Mutating a nanobody against an anti-sigma factor antagonist

The target is an anti-sigma factor antagonist from Streptosporangiaceae.

Target sequence: MMLRIQITPSDGGISMAVRGDLDMEGSGELRVCVSEALQTYRPGHIDLELSGVAFIDCSGCRTLLWVQRRMRGRGGTATVVRPSSLVLRLLRLLEFDHELTIRSTSEDTTSVSLEAKPGLN

Starting nanobody, numbered sequentially rather than by an antibody scheme: EVQLVESGGGVVQPGGSLRLSCAASGFTFSRRAMYWYRQAAGIERELIASIYDPDSIVYVKSVKGRFTISRDNSENTMYLQMNSLRAEDTGLYYCAKIIMTDGTVEYYGASSMNYWGQGTLVTVSS

Backbone model:
Amino acid sequence: MMLRIQITPSDGGISMAVRGDLDMEGSGELRVCVSEALQTYRPGHIDLELSGVAFIDCSGCRTLLWVQRRMRGRGGTATVVRPSSLVLRLLRLLEFDHELTIRSTSEDTTSVSLEAKPGLN
Amino acid sequence: EVQLVESGGGVVQPGGSLRLSCAASGFTFSRRAMYWYRQAAGIERELIASIYDPDSIVYVKSVKGRFTISRDNSENTMYLQMNSLRAEDTGLYYCAKIIMTDGTVEYYGASSMNYWGQGTLVTVSS
């Protein structure tokens, strides 16, 4: 099943809301979409909003790193926003949480929470 | 004016090979993701492969390992090398692209594609 990706541009950046499975096929789709979006919007940062991602595998996790590394290579940043507890658990198992910037809520917090914080969003 | 023109379709035996081409004009080809779709009789168009650059390629399961997507940005052309063809690969093959805008954009399969070629017919039969 193909991913659904909603891109919302803003001053200096974009938010990419991903819905569906980040498996091998979905990861490829995300890479294609990100690559074209970088050319179109030339963002200084990307928020990868993952609240709609129900399933992720190693390919998906590697693709999150790929996005961050691609942004870093062009002087920008990327943040994984609102990952599920399942996504967080796999990222920790693979030790990718040390490299990724992760935000559990729309609020700018530094905590790595296994649950979404209700509140300022 | 955006134009996409597919070529290279034909009749081939099972196990055979074909190479499809999609010649593009009217836009900056190197800046755009490109897509191959196919349509069998009585079925909606389905994505089979897409490409932006060598790190950004996708194949659906039914063609992975048999089909290879590639592009030549100096020739404004995308390719699909199809090997080990099967009867179920029979159909009309389209290249496509999407327009990204400054506003909110949603990607969700064929309905998100803004430009299509005319299609090239591939028939796999004994």

All structures and binding changes here are computed predictions, and none has been checked by measurement.

The first mutant is T101L, in the binder's CDR3, where the threonine makes a backbone hydrogen bond to target Y41. Basically, T101L pushes predicted binding sharply downward. The model cannot place this mutant reliably, so there are no new contacts to explain the drop. The starting design remains the running best.

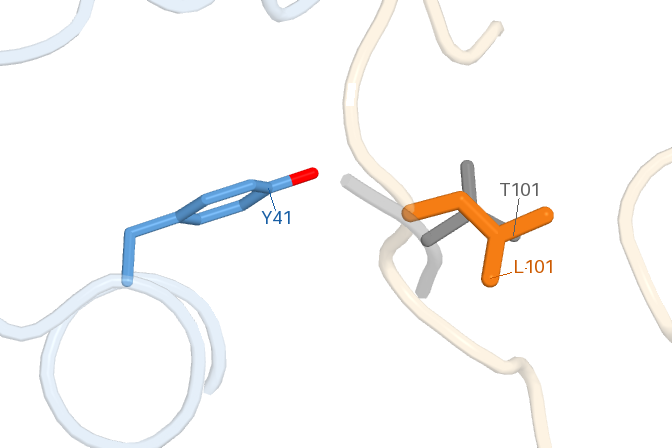
T101L beside target Y41, with the old side chain in gray, the new one in orange and target residues in blue. Each close-up shows one of several predicted models, with close polar atoms joined by dashes; only those that persist from model to model count as bonds in the text.

Next, the binder is altered by T104I, at a CDR3 threonine resting against target Q6. Its predicted grip is thereby tightened a great deal. Isoleucine still meets Q6, while binder E106 gains a hydrogen bond to that residue and several contacts elsewhere rearrange. A larger, greasier side chain that keeps threonine's beta branching probably suits this target strand. T104I is carried forward.

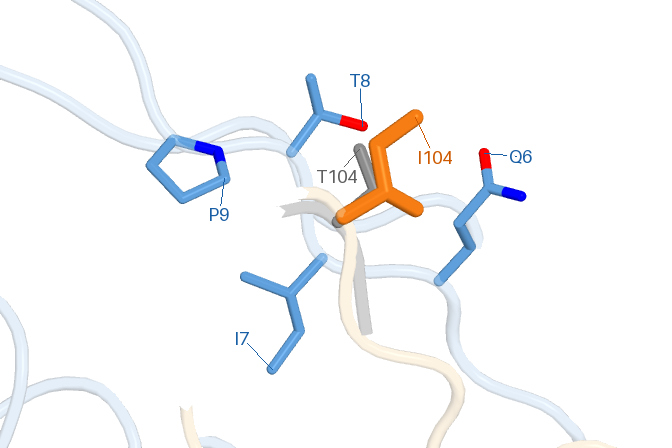
T104I with target Q6, I7, T8 and P9.

V105I changes the neighboring valine, which pairs backbone to backbone with target I7. Predicted affinity for V105I is badly compromised. That hydrogen bond disappears, isoleucine only grazes target I5 and I7, and binder E106 lets go of target Q6. Disturbed strand pairing is the likely cause, though it is unclear why so small a change would disturb it.

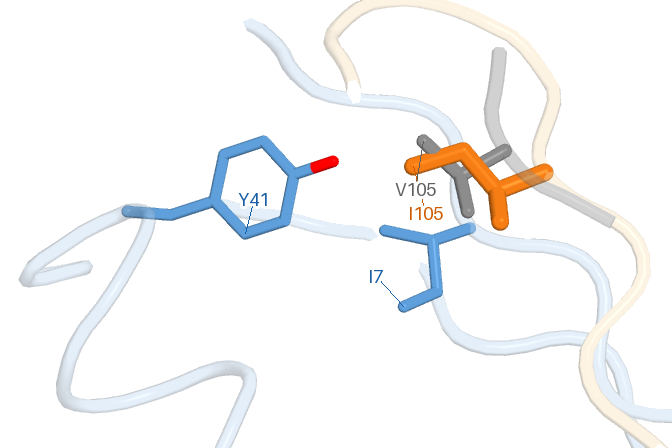
V105I with target I7 and Y41.

In CDR2, V58F replaces a valine lying against G28 and E29 on a target helix. With V58F, the binder ends up binding better in the prediction. Phenylalanine keeps both contacts and reaches target E25 as well. Glycine leaves an open patch on a helix surface, and a flat ring plausibly covers it more fully than valine can. V58F joins the running best.

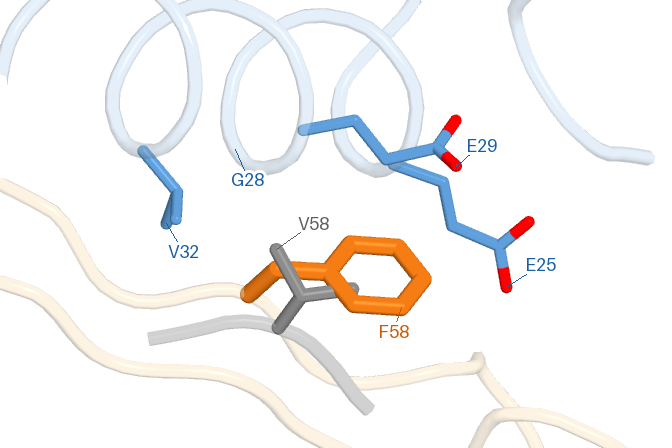
V58F with target E25, G28, E29 and V32.

E106D shortens a CDR3 glutamate that both touches and hydrogen bonds to target Q6. In this mutant, predicted target binding is roughly preserved. Aspartate keeps a hydrogen bond to Q6 but gives up the packing, which suggests the extra methylene matters little. The running best keeps E106.

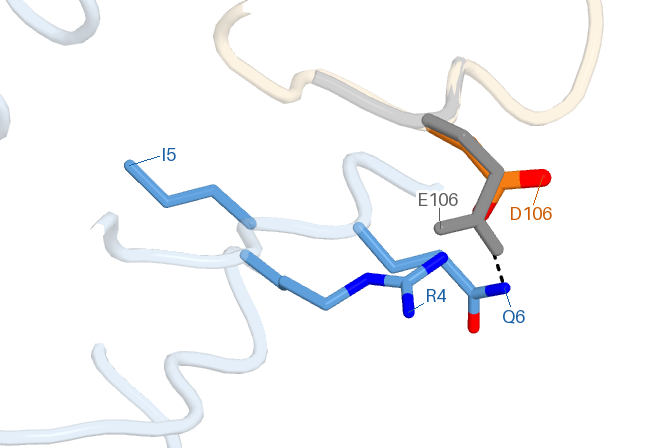
E106D with target R4, I5 and Q6.

R32P/I57M/Y107L involves all three CDRs. Binder R32 has a salt bridge to target E36 and a hydrogen bond to T40, I57 skims target G28 and V32, and Y107 pairs with the backbone of target I5 while touching C33. Basically, the combination sends computed binding steeply downward. Proline retains neither polar bond, methionine stays peripheral, and leucine loses the strand pairing. Either loss could be responsible, and this mutant cannot separate them.

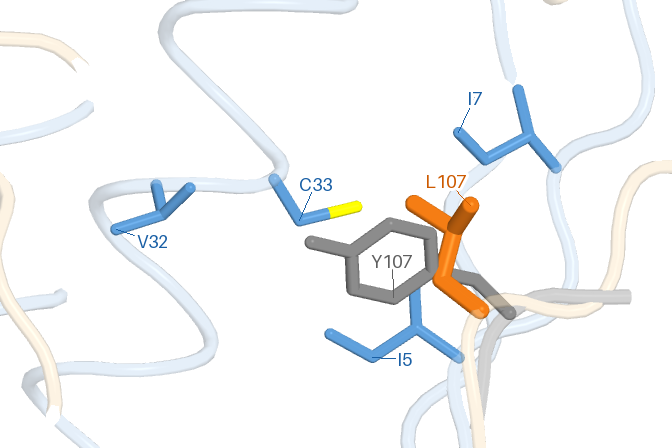
Y107L with target I5, I7, V32 and C33.

The binder is then altered by D55N, at a CDR2 aspartate that forms a salt bridge with target R70. Its modelled grip is loosened severely. Asparagine only brushes target R31 and W66, and binder D53 loses its own bridge to R70. Since asparagine is nearly the same shape as aspartate, the negative charge is probably what holds this loop near the arginine.

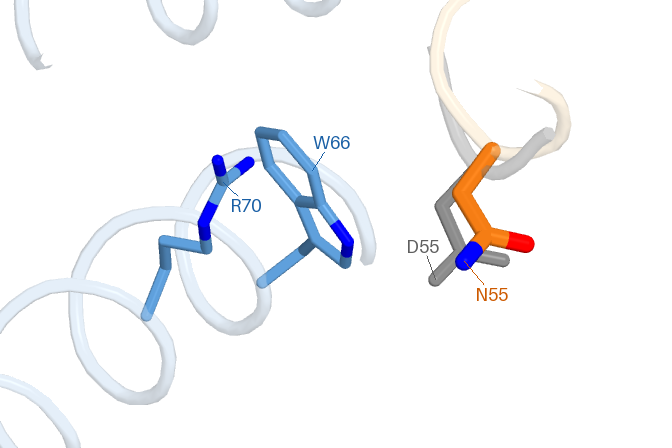
D55N with target W66 and R70.

R31Y/D53G/Y107F changes binder R31, which leans on target Q39, D53, which bridges to target R70, and Y107, which meets target I5 and C33. Predicted affinity for this set is compromised. Tyrosine still reaches Q39, and phenylalanine keeps the old contacts while adding target I7, but glycine has no lasting partner. The missing salt bridge is the natural suspect, although D53G is not tested alone.

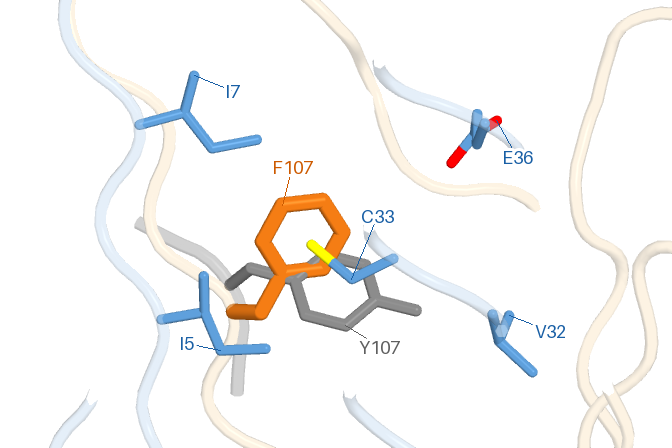
Y107F with target I5, I7, V32, C33 and E36.

Y52K swaps out the CDR2 tyrosine that sits against target S35 and E36. As for the outcome, the binder is predicted to end up binding far worse. No trustworthy bound structure emerges, so any explanation is tentative. A flexible, charged chain may be a poor substitute for a broad ring against the helix, even with a glutamate nearby.

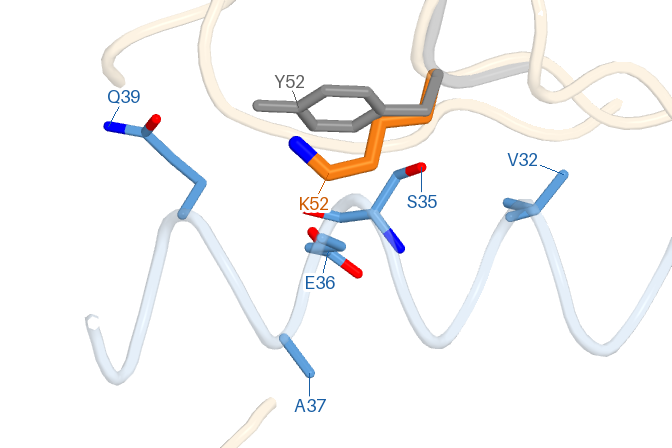
Y52K laid onto the earlier design's pose, with target V32, S35, E36, A37 and Q39.

Y52I/D102F/I104M changes that same tyrosine along with two CDR3 residues, D102 at the fringe of target P9 and I104 against target Q6. In this mutant, expected target binding is greatly diminished. Isoleucine now meets target V32, phenylalanine spreads over I7 through P9 and Y41, and methionine lies along R4 through Q6. Binder G103 gains a backbone bond to target I7, but binder V105 and Y107 both lose theirs. The added contacts apparently cannot make up for the original strand pairing, the ring at 52, or both.

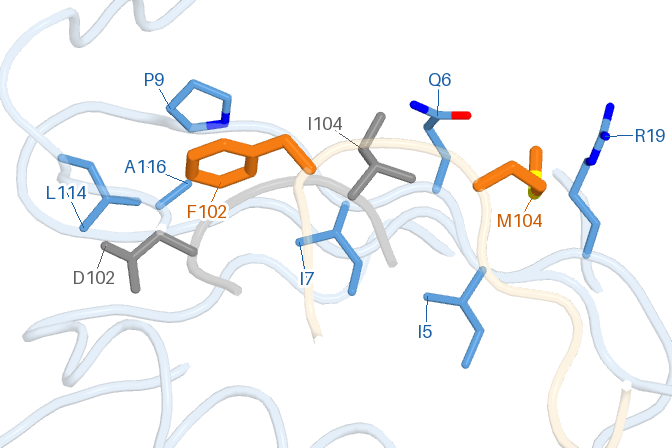
D102F and I104M, with the old binder laid onto the new pose, near target residues including I5, Q6, I7 and P9.

In S56G/Y107N/Y108A, the outgoing serine touches target R31 and V32 and hydrogen bonds to S35, binder Y107 pairs with target I5, and binder Y108 rests on target R4. Basically, these mutations drive predicted binding a long way downward. The binder shifts position, with glycine disengaged, asparagine against target M2 and alanine against E29 and V32. CDR1 also loses hydrogen bonds to target E36 and T40. Trimming so many side chains together probably removes supports that set the binder's orientation.

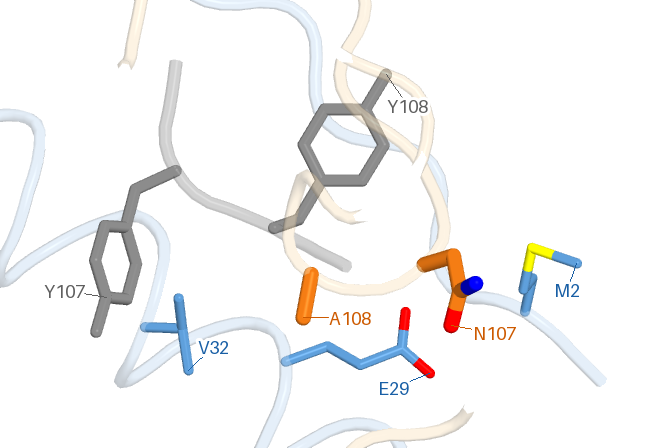
Y107N and Y108A, with the old binder laid onto the new pose, near target M2, E29 and V32.

Now the binder is altered by Y59F/V105Y/Y108V. Y59 in CDR2 hardly reaches target E25, V105 pairs with target I7, and Y108 lies against target R4. The predicted grip is thereby tightened. F59 stays marginal and V108 still meets R4, while Y105 keeps the backbone bond and adds packing against I7. Binder Y107 also trades its contact with target C33 for a hydrogen bond to E29. Covering the hydrophobic I7 is a plausible source of the gain, but no mutation is isolated here. All three enter the running best.

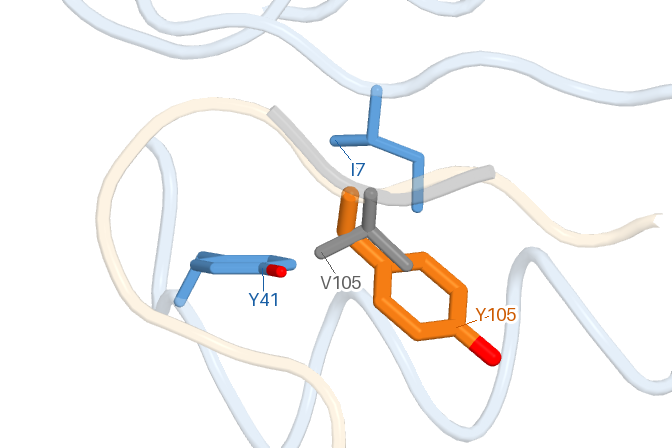
V105Y with target I7 and Y41.

F58Y adds a hydroxyl to the CDR2 ring, which now touches target M2, E25, G28 and E29. Computed affinity for F58Y is essentially unaltered. Tyrosine keeps the helix contacts and drops M2, suggesting that the ring does the work and the hydroxyl offers no net benefit. F58 stays.

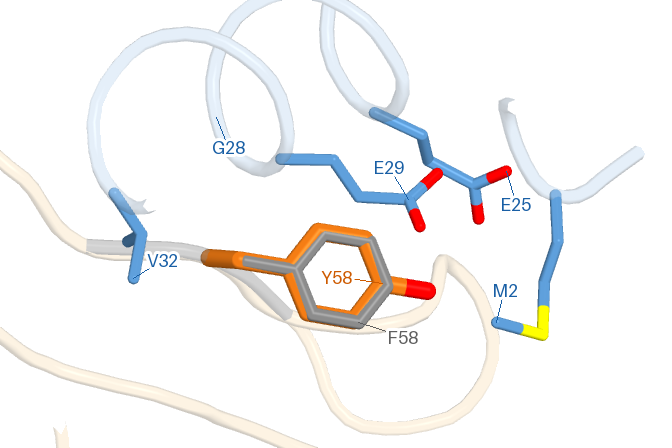
F58Y with target M2, E25, G28, E29 and V32.

M100N/Y105N/Y107I lies wholly in CDR3. M100 nestles among target I7, E36, A37, T40 and Y41, while Y105 and Y107 pair with and cover target I7 and I5, respectively. With these changes, the binder ends up binding much worse in the model. N100 finds no stable contact, N105 keeps only its backbone bond, and I107 loses its pairing. Less hydrophobic contact between the target's strand and helix likely contributes, along with the weaker pairing.

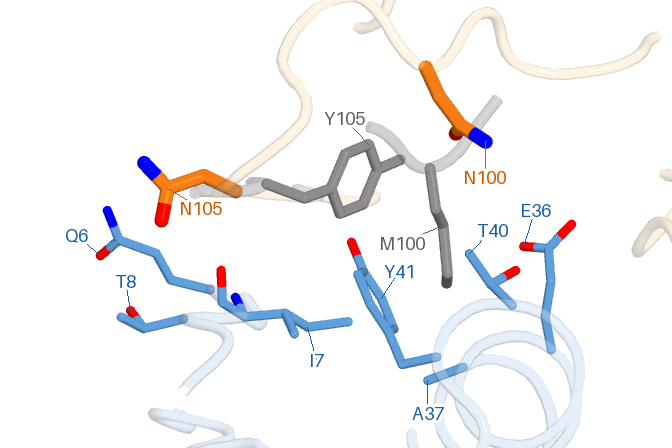
M100N and Y105N with target Q6, I7, T8, E36, A37, T40 and Y41.

R31E/R32W/F58Y combines the earlier ring swap over target G28 with two CDR1 changes. Binder R31 touches target Q39, and R32 by now only skims target E36 and T40. In this mutant, predicted target binding is diminished. Glutamate still meets Q39, tryptophan hardly reaches E36, and tyrosine keeps the helix contacts. Because F58Y alone is about neutral, the CDR1 pair is the likelier cause, perhaps because it makes the loop more negative near target E36.

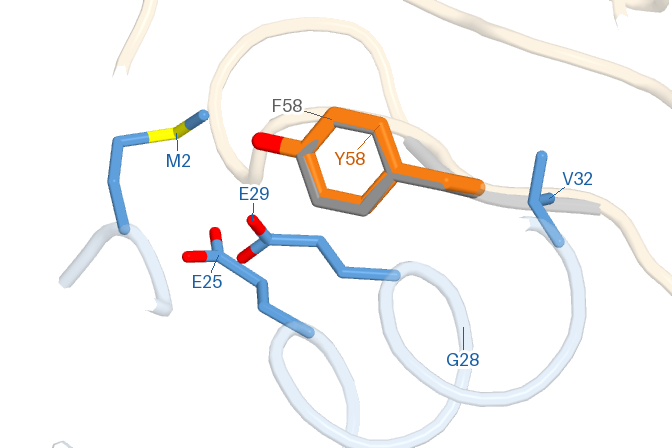
F58Y in the triple mutant, with target M2, E25, G28, E29 and V32.

Y52Q returns to the tyrosine against target S35 and E36. Basically, Y52Q pushes expected binding downward. Glutamine hydrogen bonds to target S35 and R70, but binder A33 loses its backbone bond and packing with target E36. New polar bonds seem not to replace the ring's surface, which fits the lysine and isoleucine mutants too.

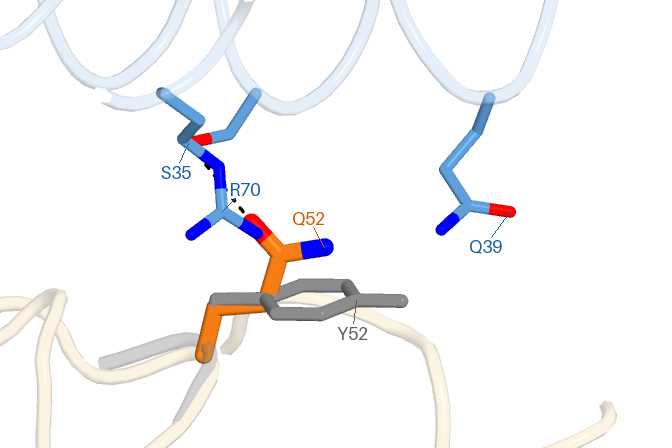
Y52Q, with the old binder laid onto the new pose, near target S35, Q39 and R70.

The best design overall carries V58F/Y59F/T104I/V105Y/Y108V. It is predicted to bind far better than the start, and its interface is modelled with confidence.

Final sequence: EVQLVESGGGVVQPGGSLRLSCAASGFTFSRRAMYWYRQAAGIERELIASIYDPDSIFFVKSVKGRFTISRDNSENTMYLQMNSLRAEDTGLYYCAKIIMTDGIYEYVGASSMNYWGQGTLVTVSS

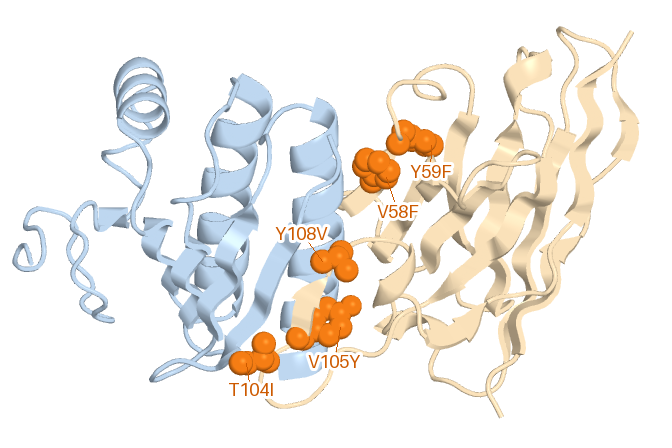
The whole final complex, with the target in pale blue, the binder in pale orange and side chains that differ from the start as orange spheres.

The predictions favor a binder that holds the target's strand and the adjacent helix together. On the strand, binder positions 105 and 107 should keep their backbone bonds to target I7 and I5, and aromatic side chains fit at both. Isoleucine is preferred over threonine at binder 104, the largest gain from a single mutation. The best design also has M100 spanning strand and helix, with T101 bonded to target Y41. Binder 106 accepts either acidic residue.

On the helical side, the predictions favor tyrosine at binder 52 against target S35 and E36, phenylalanine or tyrosine at binder 58 over target G28, and aspartates at binder 55 and probably 53 near target R70.

They argue against neutralizing those aspartates, removing the ring at 52, or putting leucine at 101 or isoleucine at 105. Less certainly, since the evidence comes from combined mutations, avoid nonaromatic residues at 107, a small polar residue at 100, and stripping the positive charge from CDR1. Extra contacts are unlikely to help if they cost the strand pairing.